Designing a minibinder for a dinoflagellate calmodulin-lysine N-methyltransferase

Our target is calmodulin-lysine N-methyltransferase from Dinophyceae.

Target sequence: MSRLFSEQRASLSKGAFAPGKAVIEMGCGQGLVSMVVFELFPELQRVVATDGCDEVLKSAACNLKANLGSESDSLVLAQLCWGDAEHIAGALALNGDSKYDVVLGADVTYLEEHDELVDTILALSHRATEVWITHEPRSRSIVGLEERLRREFRRVTTLTVQLTASEAGREEGCLIVGWHCIGKVNA

Starting binder: NNSKIKLSPAEKWLLSLILDHVKRVLKEYGDDIDVTLIVNRHGPFDAVKEEAKEAAKKGGIVIIIISDDDEPEPTVIQTTKEDLIKVLEDLIAN

In silico complex, binder last:
């Protein structure tokens, strides 16, 4: 664990997570990814962990206190329902009305609202923003999401993990997809 | 040709974000699962489905990296279930 994070820290601190950068996470759940980012990159200006669900945010707040010991002005929890103009404006206000340098969406699980998700990503992003999204598709919705991401960003890298049951006659399995997007087209 | 695969820092971060998910799935399915990992740097997801189907016919654990731009041939790594997590962690570390 520490070796992997130490090597990632050195490389990412020269780019996307460089000093003074601002990071927002969509769908933070228990807050683990935001806490890792906060611990790995202490020179970030802001880490904002968001979720649409208030009960999830209460749980995340408890986890932050248990693991970090105290609140910090640099790590903030906020409600963000995708596509909600007031929530998006609030998220931007938390960063001085400036867009974010990094947008994360780890294990985003409800994608019937693909357009709202992408609209939110775009509203939070500037020309140099880097986006990381991971998702376990449950339907054909992954094609629409990827197509839109590739229209809105000049470069999209896809990482796909396909796990397939090897039993005869079965097509059951798990698909995990990640996207790294850069070069927002309509900044 | 050095057949060792190098992921960019951004790709390494992406892989580390899903590695815990991969570990959970491997525990649930035991020995009855085949794994294909595909890194597609510029192409649409549908374009790589045929690559995944062909790799799956070989059985076992397959990592496919589809290069950017002018490189037409994917790089393929075959491994075992026992070694998969180590191979993934090595890709992140190297």
């Amino acid at each position: 664990m520490s070796r992997l994070f130490s090597e990632q820290r050195a490389s990412l601190s020269k780019g996307a997570f460089a000093p003074g950068k601002a990071v927002i996470e969509m769908g933070c759940g228990q807050g683990l990814v935001s806490m890792v980012v906060f611990e790995l990159f202490p020179e970030l200006q802001r880490v904002v962990a968001t979720d649409g669900c208030d009960e999830v945010l209460k749980s995340a707040a408890c986890n932050l206190k248990a693991n970090l010991g105290s609140e910090s002005d640099s790590l903030v929890l906020a409600q963000l329902c995708w596509g909600d103009a007031e929530h998006i404006a609030g998220a931007l206000a938390l960063n001085g009305d400036s867009k974010y340098d990094v947008v994360l969406g780890a294990d985003v699980t409800y994608l019937e609202e693909h357009d709202e998700l992408v609209d939110t990503i775009l509203a939070l992003s500037h020309r140099a923003t880097e986006v990381w999204i991971t998702h376990e598709p449950r339907s054909r919705s992954i094609v629409g999401l990827e197509e839109r991401l590739r229209r809105e960003f000049r470069r999209v890298t896809t990482l796909t993990v396909q796990l397939t049951a090897s039993e005869a006659g079965r097509e059951e399995g798990c698909l995990i997809v990640g996207w790294h997007c850069i070069g927002k087209v309509n900044a | 040709n050095n057949s060792k695969i190098k992921l960019s820092p951004a790709e390494k971060w992406l892989l580390s974000l899903i590695l815990d998910h991969v570990k959970r799935v491997l525990k649930e399915y035991g020995d009855d699962i085949d794994v294909t990992l595909i890194v597609n740097r510029h192409g649409p997801f549908d374009a790589v489905k045929e690559e995944a189907k062909e790799a799956a016919k070989k059985g076992g654990i397959v990592i496919i990296i589809i290069s950017d731009d002018d490189e037409p041939e994917p790089t393929v790594i075959q491994t075992t279930k026992e070694d998969l997590i180590k191979v993934l962690e090595d890709l992140i570390a190297n």

Nothing here is measured: every structure and every effect on binding is a computed prediction.

1. As a variant of the starting design, our running best for now, L14D+D32Y+H42D is predicted to be a far weaker binder. No reliable pose emerges. The binder's helical Leu14 normally rests on the target's Trp132 and Leu159, where burying a charge is probably costly. But the loop positions 32 and 42, which meet the target's Ser166 and Arg155, change too, so we cannot separate the effects.

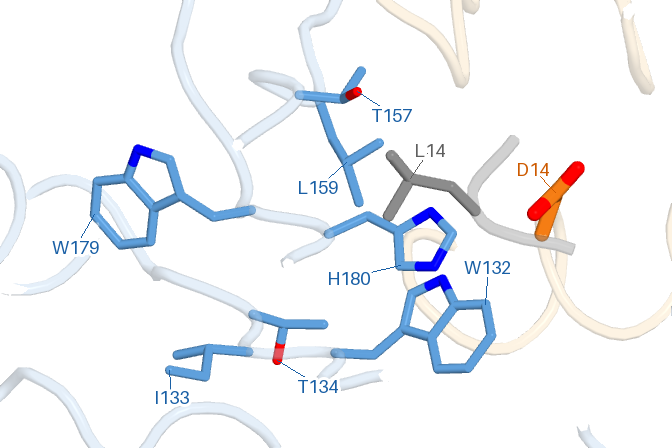
L14D near Trp132 and Leu159, with the old side chain gray, the new one orange and target residues blue. Only one of the repeated predictions is pictured each time, with dashes for its possible hydrogen bonds; the discussion ignores those that don't recur across predictions.

2. Predicted binding under W13K+V22R+I38M is severely impaired. The model cannot place this candidate with confidence. The binder's Trp13 lies against the target's Leu12, Phe17, Val37 and Trp132, and its Val22 against Val161. Both become charged, plausibly a poor match for such oily surroundings.

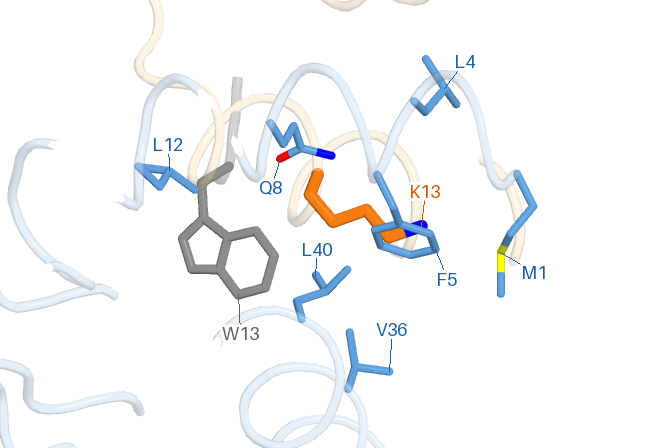
W13K laid onto the earlier pose, near the target's Phe5, Gln8 and Leu12.

3. D34T+P44D+D46Y is expected to weaken the complex greatly. Again we get no trustworthy pose. Of these binder residues, only Asp34 has a steady contact to begin with, a backbone hydrogen bond to the target's Thr164. Threonine could make that too, so the contacts leave this result unexplained.

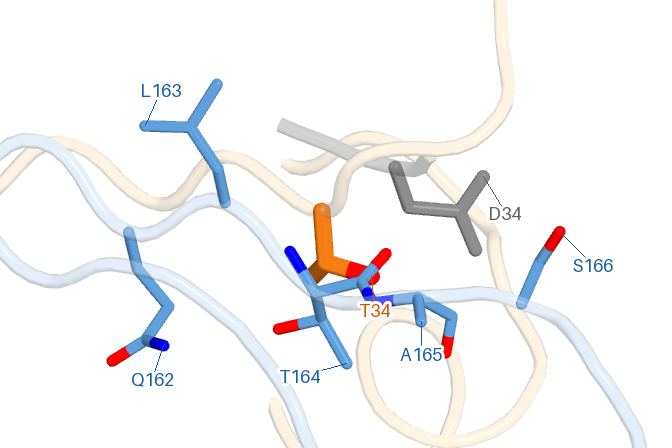
D34T laid onto the earlier pose, beside the target's Gln162 to Ser166.

4. With W13D+V22T+L37F, the binder's modelled hold loosens. Its Asp13 only grazes the target's Leu12 and Trp132, its Thr22 only brushes Val161, and its strand residue 37 shifts from Leu159 to Val161. Small polar side chains probably leave hydrophobic surface poorly covered.

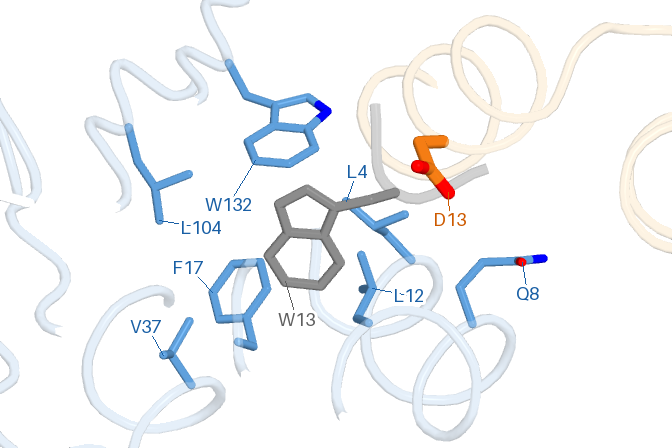
W13D among the target's Leu12, Phe17, Val37 and Trp132.

5. W13F+H21P+F45R yields a binder predicted to grip more firmly than the running best. Its Phe13 keeps the target's Leu12, Phe17 and Trp132, trades Val37 for Phe5, and adds a backbone hydrogen bond to Gln8. The smaller ring may seat better. The binder's Pro21 gives up histidine's hydrogen bond to the target's Glu136, which now forms a salt bridge with binder Arg24, while binder Arg45 makes no lasting contact. We cannot apportion the credit, and all three substitutions go forward as the running best.

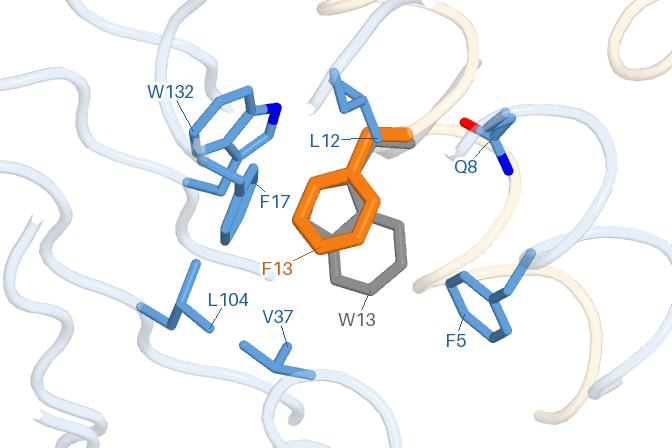
W13F among the target's Phe5, Leu12, Phe17 and Trp132.

6. As a variant of the running best, Y29L+I61L+A93K is a stronger binder in the prediction. The binder's loop residue 29 leaves the target's Cys174, and neighbouring binder Glu28 gains a salt bridge to Arg170. In the binder's third helix, Lys93 lies along the target's Leu4 and Glu7, despite the like charge of nearby Arg3. Binder Leu61 stays off the interface. The gains seem to outweigh some packing lost along the first helix, and this becomes the running best.

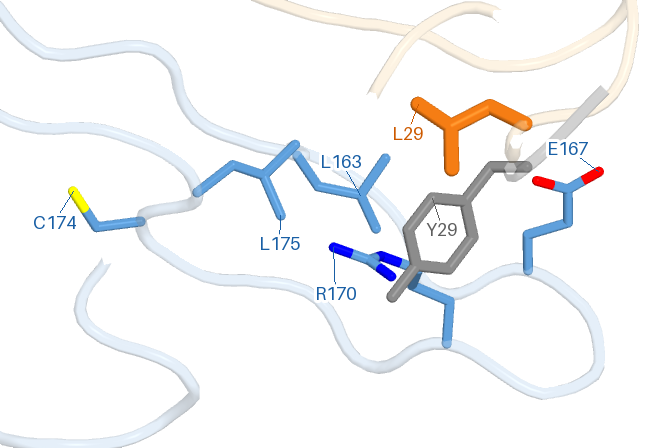
Y29L near the target's Leu163, Arg170 and Cys174.

7. Computed binding under E11Q+I38Y+K93V is impaired. The binder's Gln11 settles against the target's Thr157, but its Tyr38 loses the backbone hydrogen bond to Thr160, and its Val93 no longer reaches Leu4. The salt bridge to the target's Arg170 also goes. Removing the positive charge near the target's Arg3 apparently does not compensate.

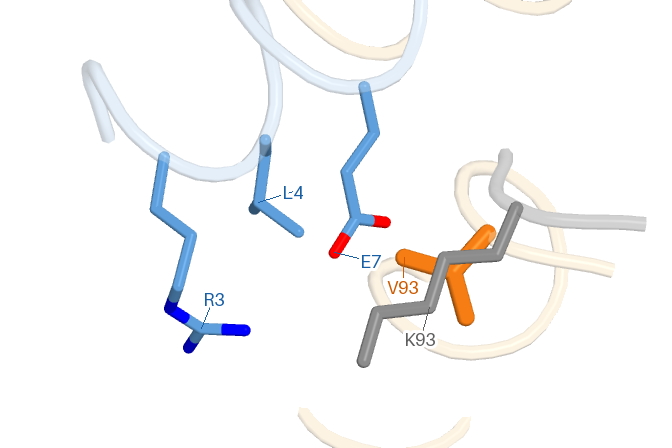
K93V beside the target's Arg3, Leu4 and Glu7.

8. L14Q+A56V+E89D is expected to weaken the complex substantially. The binder's Gln14 finds hydrogen bonds to the target's backbone at Thr157 and Gly178, but loses leucine's packing against Trp179. Binder positions 56 and 89 change their contacts little. Together with the earlier aspartate, this suggests that position 14 needs a nonpolar side chain.

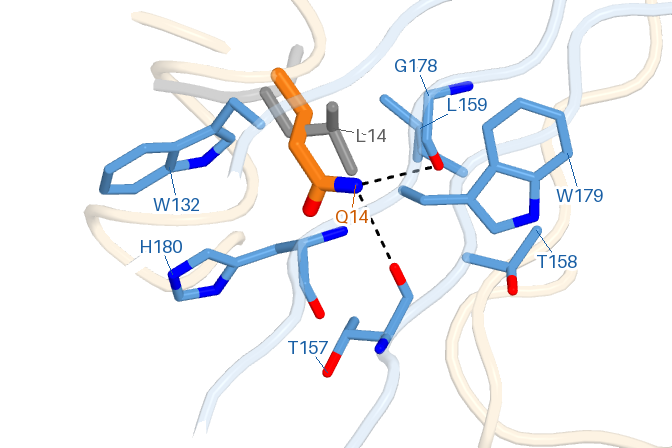
L14Q near the target's Trp132, Thr157, Gly178 and Trp179.

9. With K12R+D34N+L37D, the predicted hold loosens drastically. No dependable pose remains. The substitutions at binder positions 12 and 34 are chemically mild, so the likelier cause is Asp37, which puts a charge where leucine sits against the target's Val161.

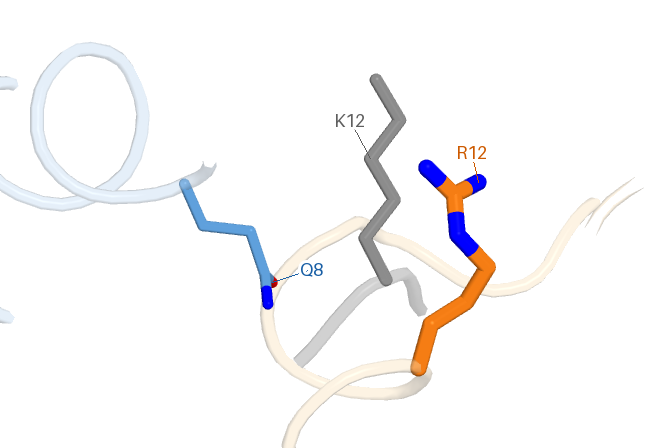
K12R laid onto the earlier pose, beside the target's Gln8.

10. A10D+S16Q+I33F yields a binder modelled to grip far less firmly. Its Asp10 keeps alanine's contacts with the target's Trp132 and His180 but approaches Glu130, where repulsion is likely. Its Gln16 swaps a hydrogen bond to the target's Gln8 for one to the Met1 backbone. Binder Phe33 adds packing around the target's Leu163, while binder Leu17 loses Phe5 and Val33.

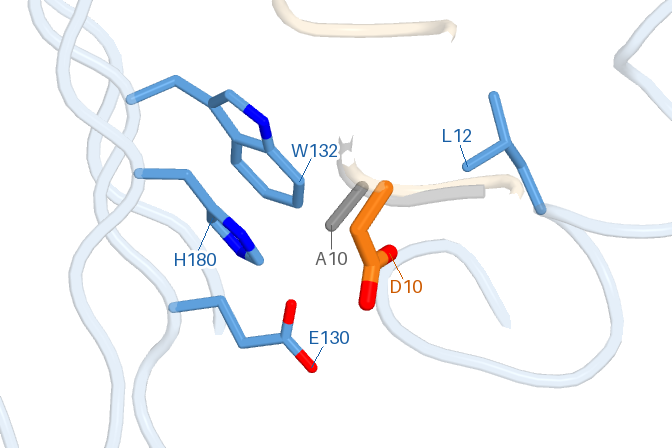
A10D near the target's Glu130, Trp132 and His180.

11. As a variant of the running best, F13L+N40R+K93S is predicted to be a weaker binder. Its Leu13 keeps the same partners as phenylalanine, so the contacts point elsewhere. Its Arg40 loses backbone pairing with the target's Thr158, and its Ser93 hydrogen-bonds to Glu7 but leaves Leu4. The salt bridge to the target's Arg170 disappears as well.

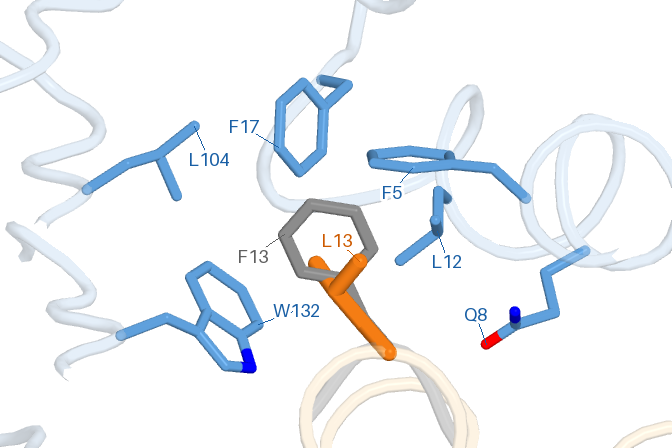
F13L among the target's Phe5, Leu12, Phe17 and Trp132.

12. Predicted binding under E11R+E28L+G43S is badly impaired. The model finds no convincing pose. Leucine at binder position 28 cannot form the salt bridge to the target's Arg170, but the starting design docks without it, so that is at most a partial explanation. Binder positions 11 and 43 have only glancing contacts to lose.

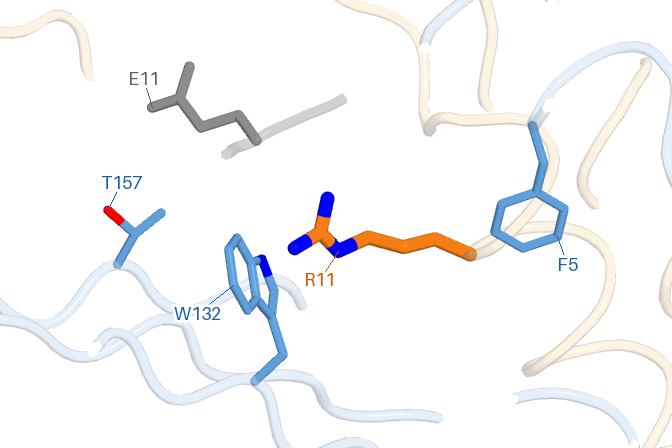
E11R laid onto the earlier pose, near the target's Trp132 and Thr157.

13. T36P+I38V+V39L is expected to weaken the complex sharply. The pose becomes uncertain. All three substitutions lie in the binder's first strand, whose Thr36 and Ile38 pair with the target's backbone at Gln162 and Thr160. Proline lacks an amide hydrogen and distorts strands, making it the natural suspect.

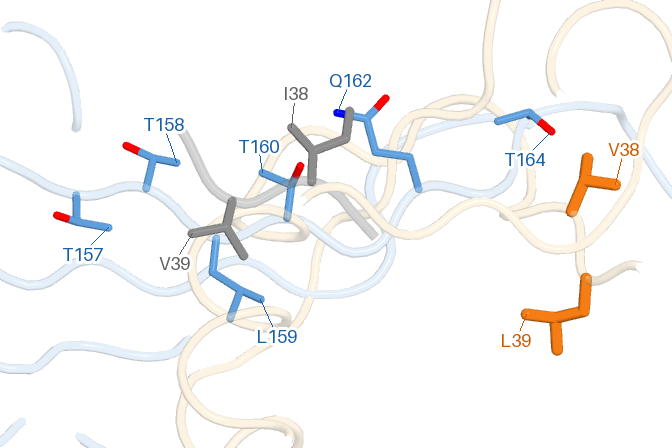
V39L and I38V laid onto the earlier pose, along the target's Thr157 to Thr160.

14. With L17H+I18Y+L29I, the computed hold loosens greatly. We have no reliable pose to inspect. In the running best, binder Leu17 and Ile18 together cover the target's Phe5, Val33, Trp132, Thr134, Leu159 and Ile176. Bulkier, more polar rings may not fit that largely hydrophobic surface.

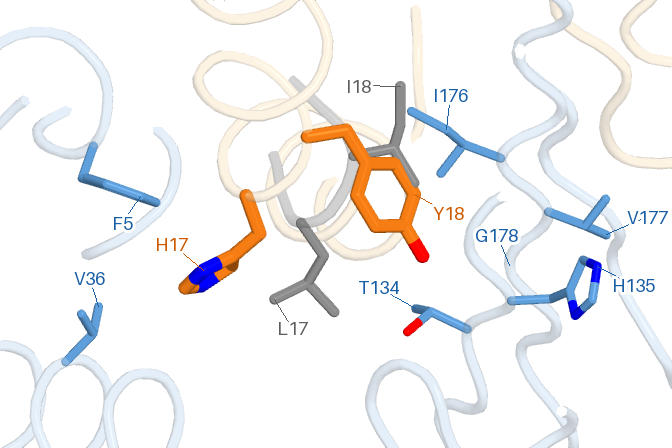
I18Y and L17H near the target's Phe5, Thr134 and Ile176.

15. K12H+F13Y+L29E yields a binder predicted to grip much less firmly. Its His12 hydrogen-bonds to the target's Gln8, but its residues 13 and 16 lose their bonds there, and its Glu29 has no steady partner. Binder Tyr13 reaches the target's Leu104, perhaps burying its hydroxyl unfavorably.

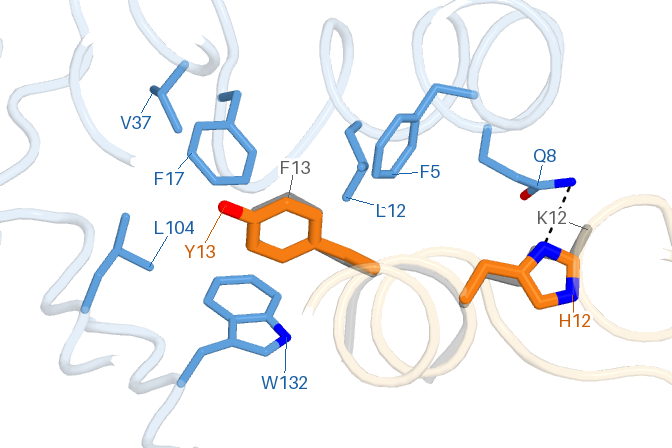
F13Y and K12H near the target's Gln8, Phe17, Leu104 and Trp132.

16. As a variant of the running best, P9Y+I18W+D34T is a far weaker binder in the model. Its Tyr9 adds contact with the target's Leu12, and its Trp18 keeps isoleucine's partners, but its Thr34 loses the hydrogen bonds to Thr164. The larger ring at 18 may push the interface out of line, although nothing isolates that effect.

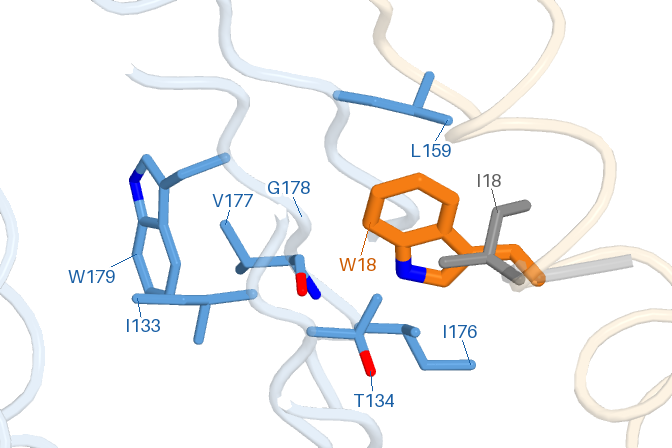
I18W near the target's Thr134, Leu159 and Ile176.

17. Modelled binding under P9T+S16Q+I18W is strongly impaired. The binder's Thr9 adds the target's Leu12, and its Trp18 extends to Thr160 and Val161. However, its Gln16 turns from the target's Gln8 to the Leu4 backbone, and its Phe13 loses Gln8 too. Broader contact need not mean a better fit.

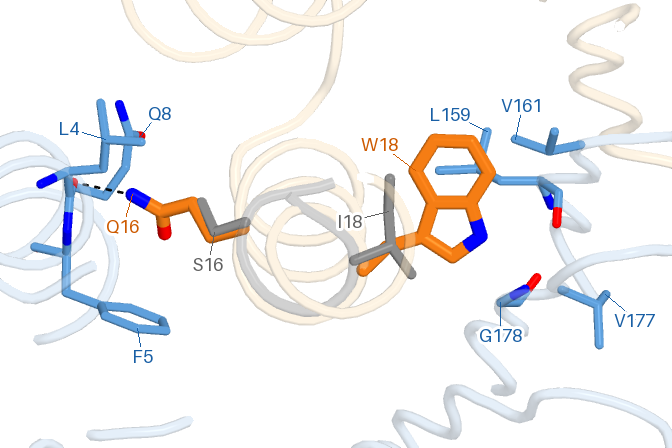
I18W and S16Q near the target's Leu4, Gln8, Leu159 and Val161.

18. V39K+N40K+A56I is expected to weaken the complex severely. The model settles on no clear pose. Binder Val39 normally rests on the target's Leu159, and binder Asn40 pairs with Thr158. Adjacent lysines plausibly upset both that packing and the strand.

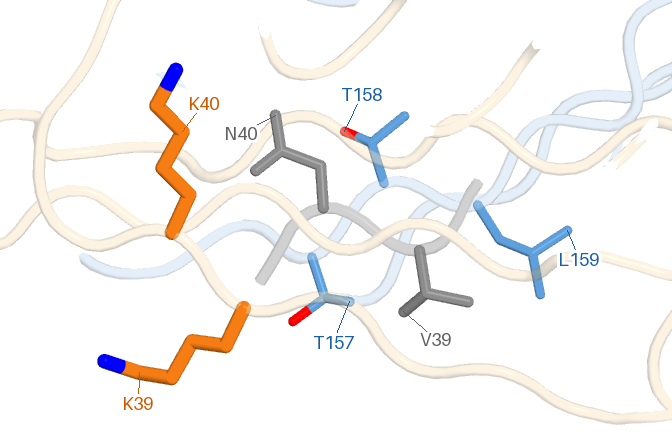
V39K and N40K laid onto the earlier pose, beside the target's Thr157 to Leu159.

The best design overall is candidate 6, carrying W13F+H21P+F45R+Y29L+I61L+A93K. It is predicted to bind better than the starting design, with a confidently modelled interface.

Final binder: NNSKIKLSPAEKFLLSLILDPVKRVLKELGDDIDVTLIVNRHGPRDAVKEEAKEAAKKGGLVIIIISDDDEPEPTVIQTTKEDLIKVLEDLIKN

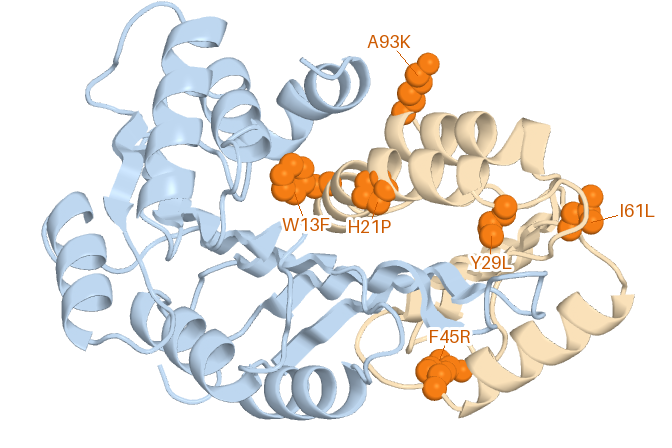
The final complex, with the target pale blue, the binder pale orange and side chains that differ from the start as orange spheres.

So what does this target want? Because substitutions always come in groups, our position-by-position answers are inferences.

The predictions favor a hydrophobic face on the binder's first helix. Ala10 and Phe13 cover the target's Trp132, with the ring also reaching Phe5, Leu12 and Phe17. Binder Leu14, Leu17 and Ile18 spread across the target's Trp132, Thr134, Leu159 and Ile176.

They also favor an intact strand, with binder positions 34, 36, 38 and 40 pairing with the target's backbone from Thr164 to Thr158, and nonpolar side chains at 37 and 39 against Val161 and Leu159. Around the rim, binder Ser16 bonds to the target's Gln8, binder Arg24 and Glu28 meet Glu136 and Arg170, and binder Ile92 and Lys93 cover Leu4.

The predictions argue against charged or polar groups at binder positions 13, 14, 17, 37 and 39, an acid at 10 near the target's Glu130, large rings at 18, and proline in the pairing strand.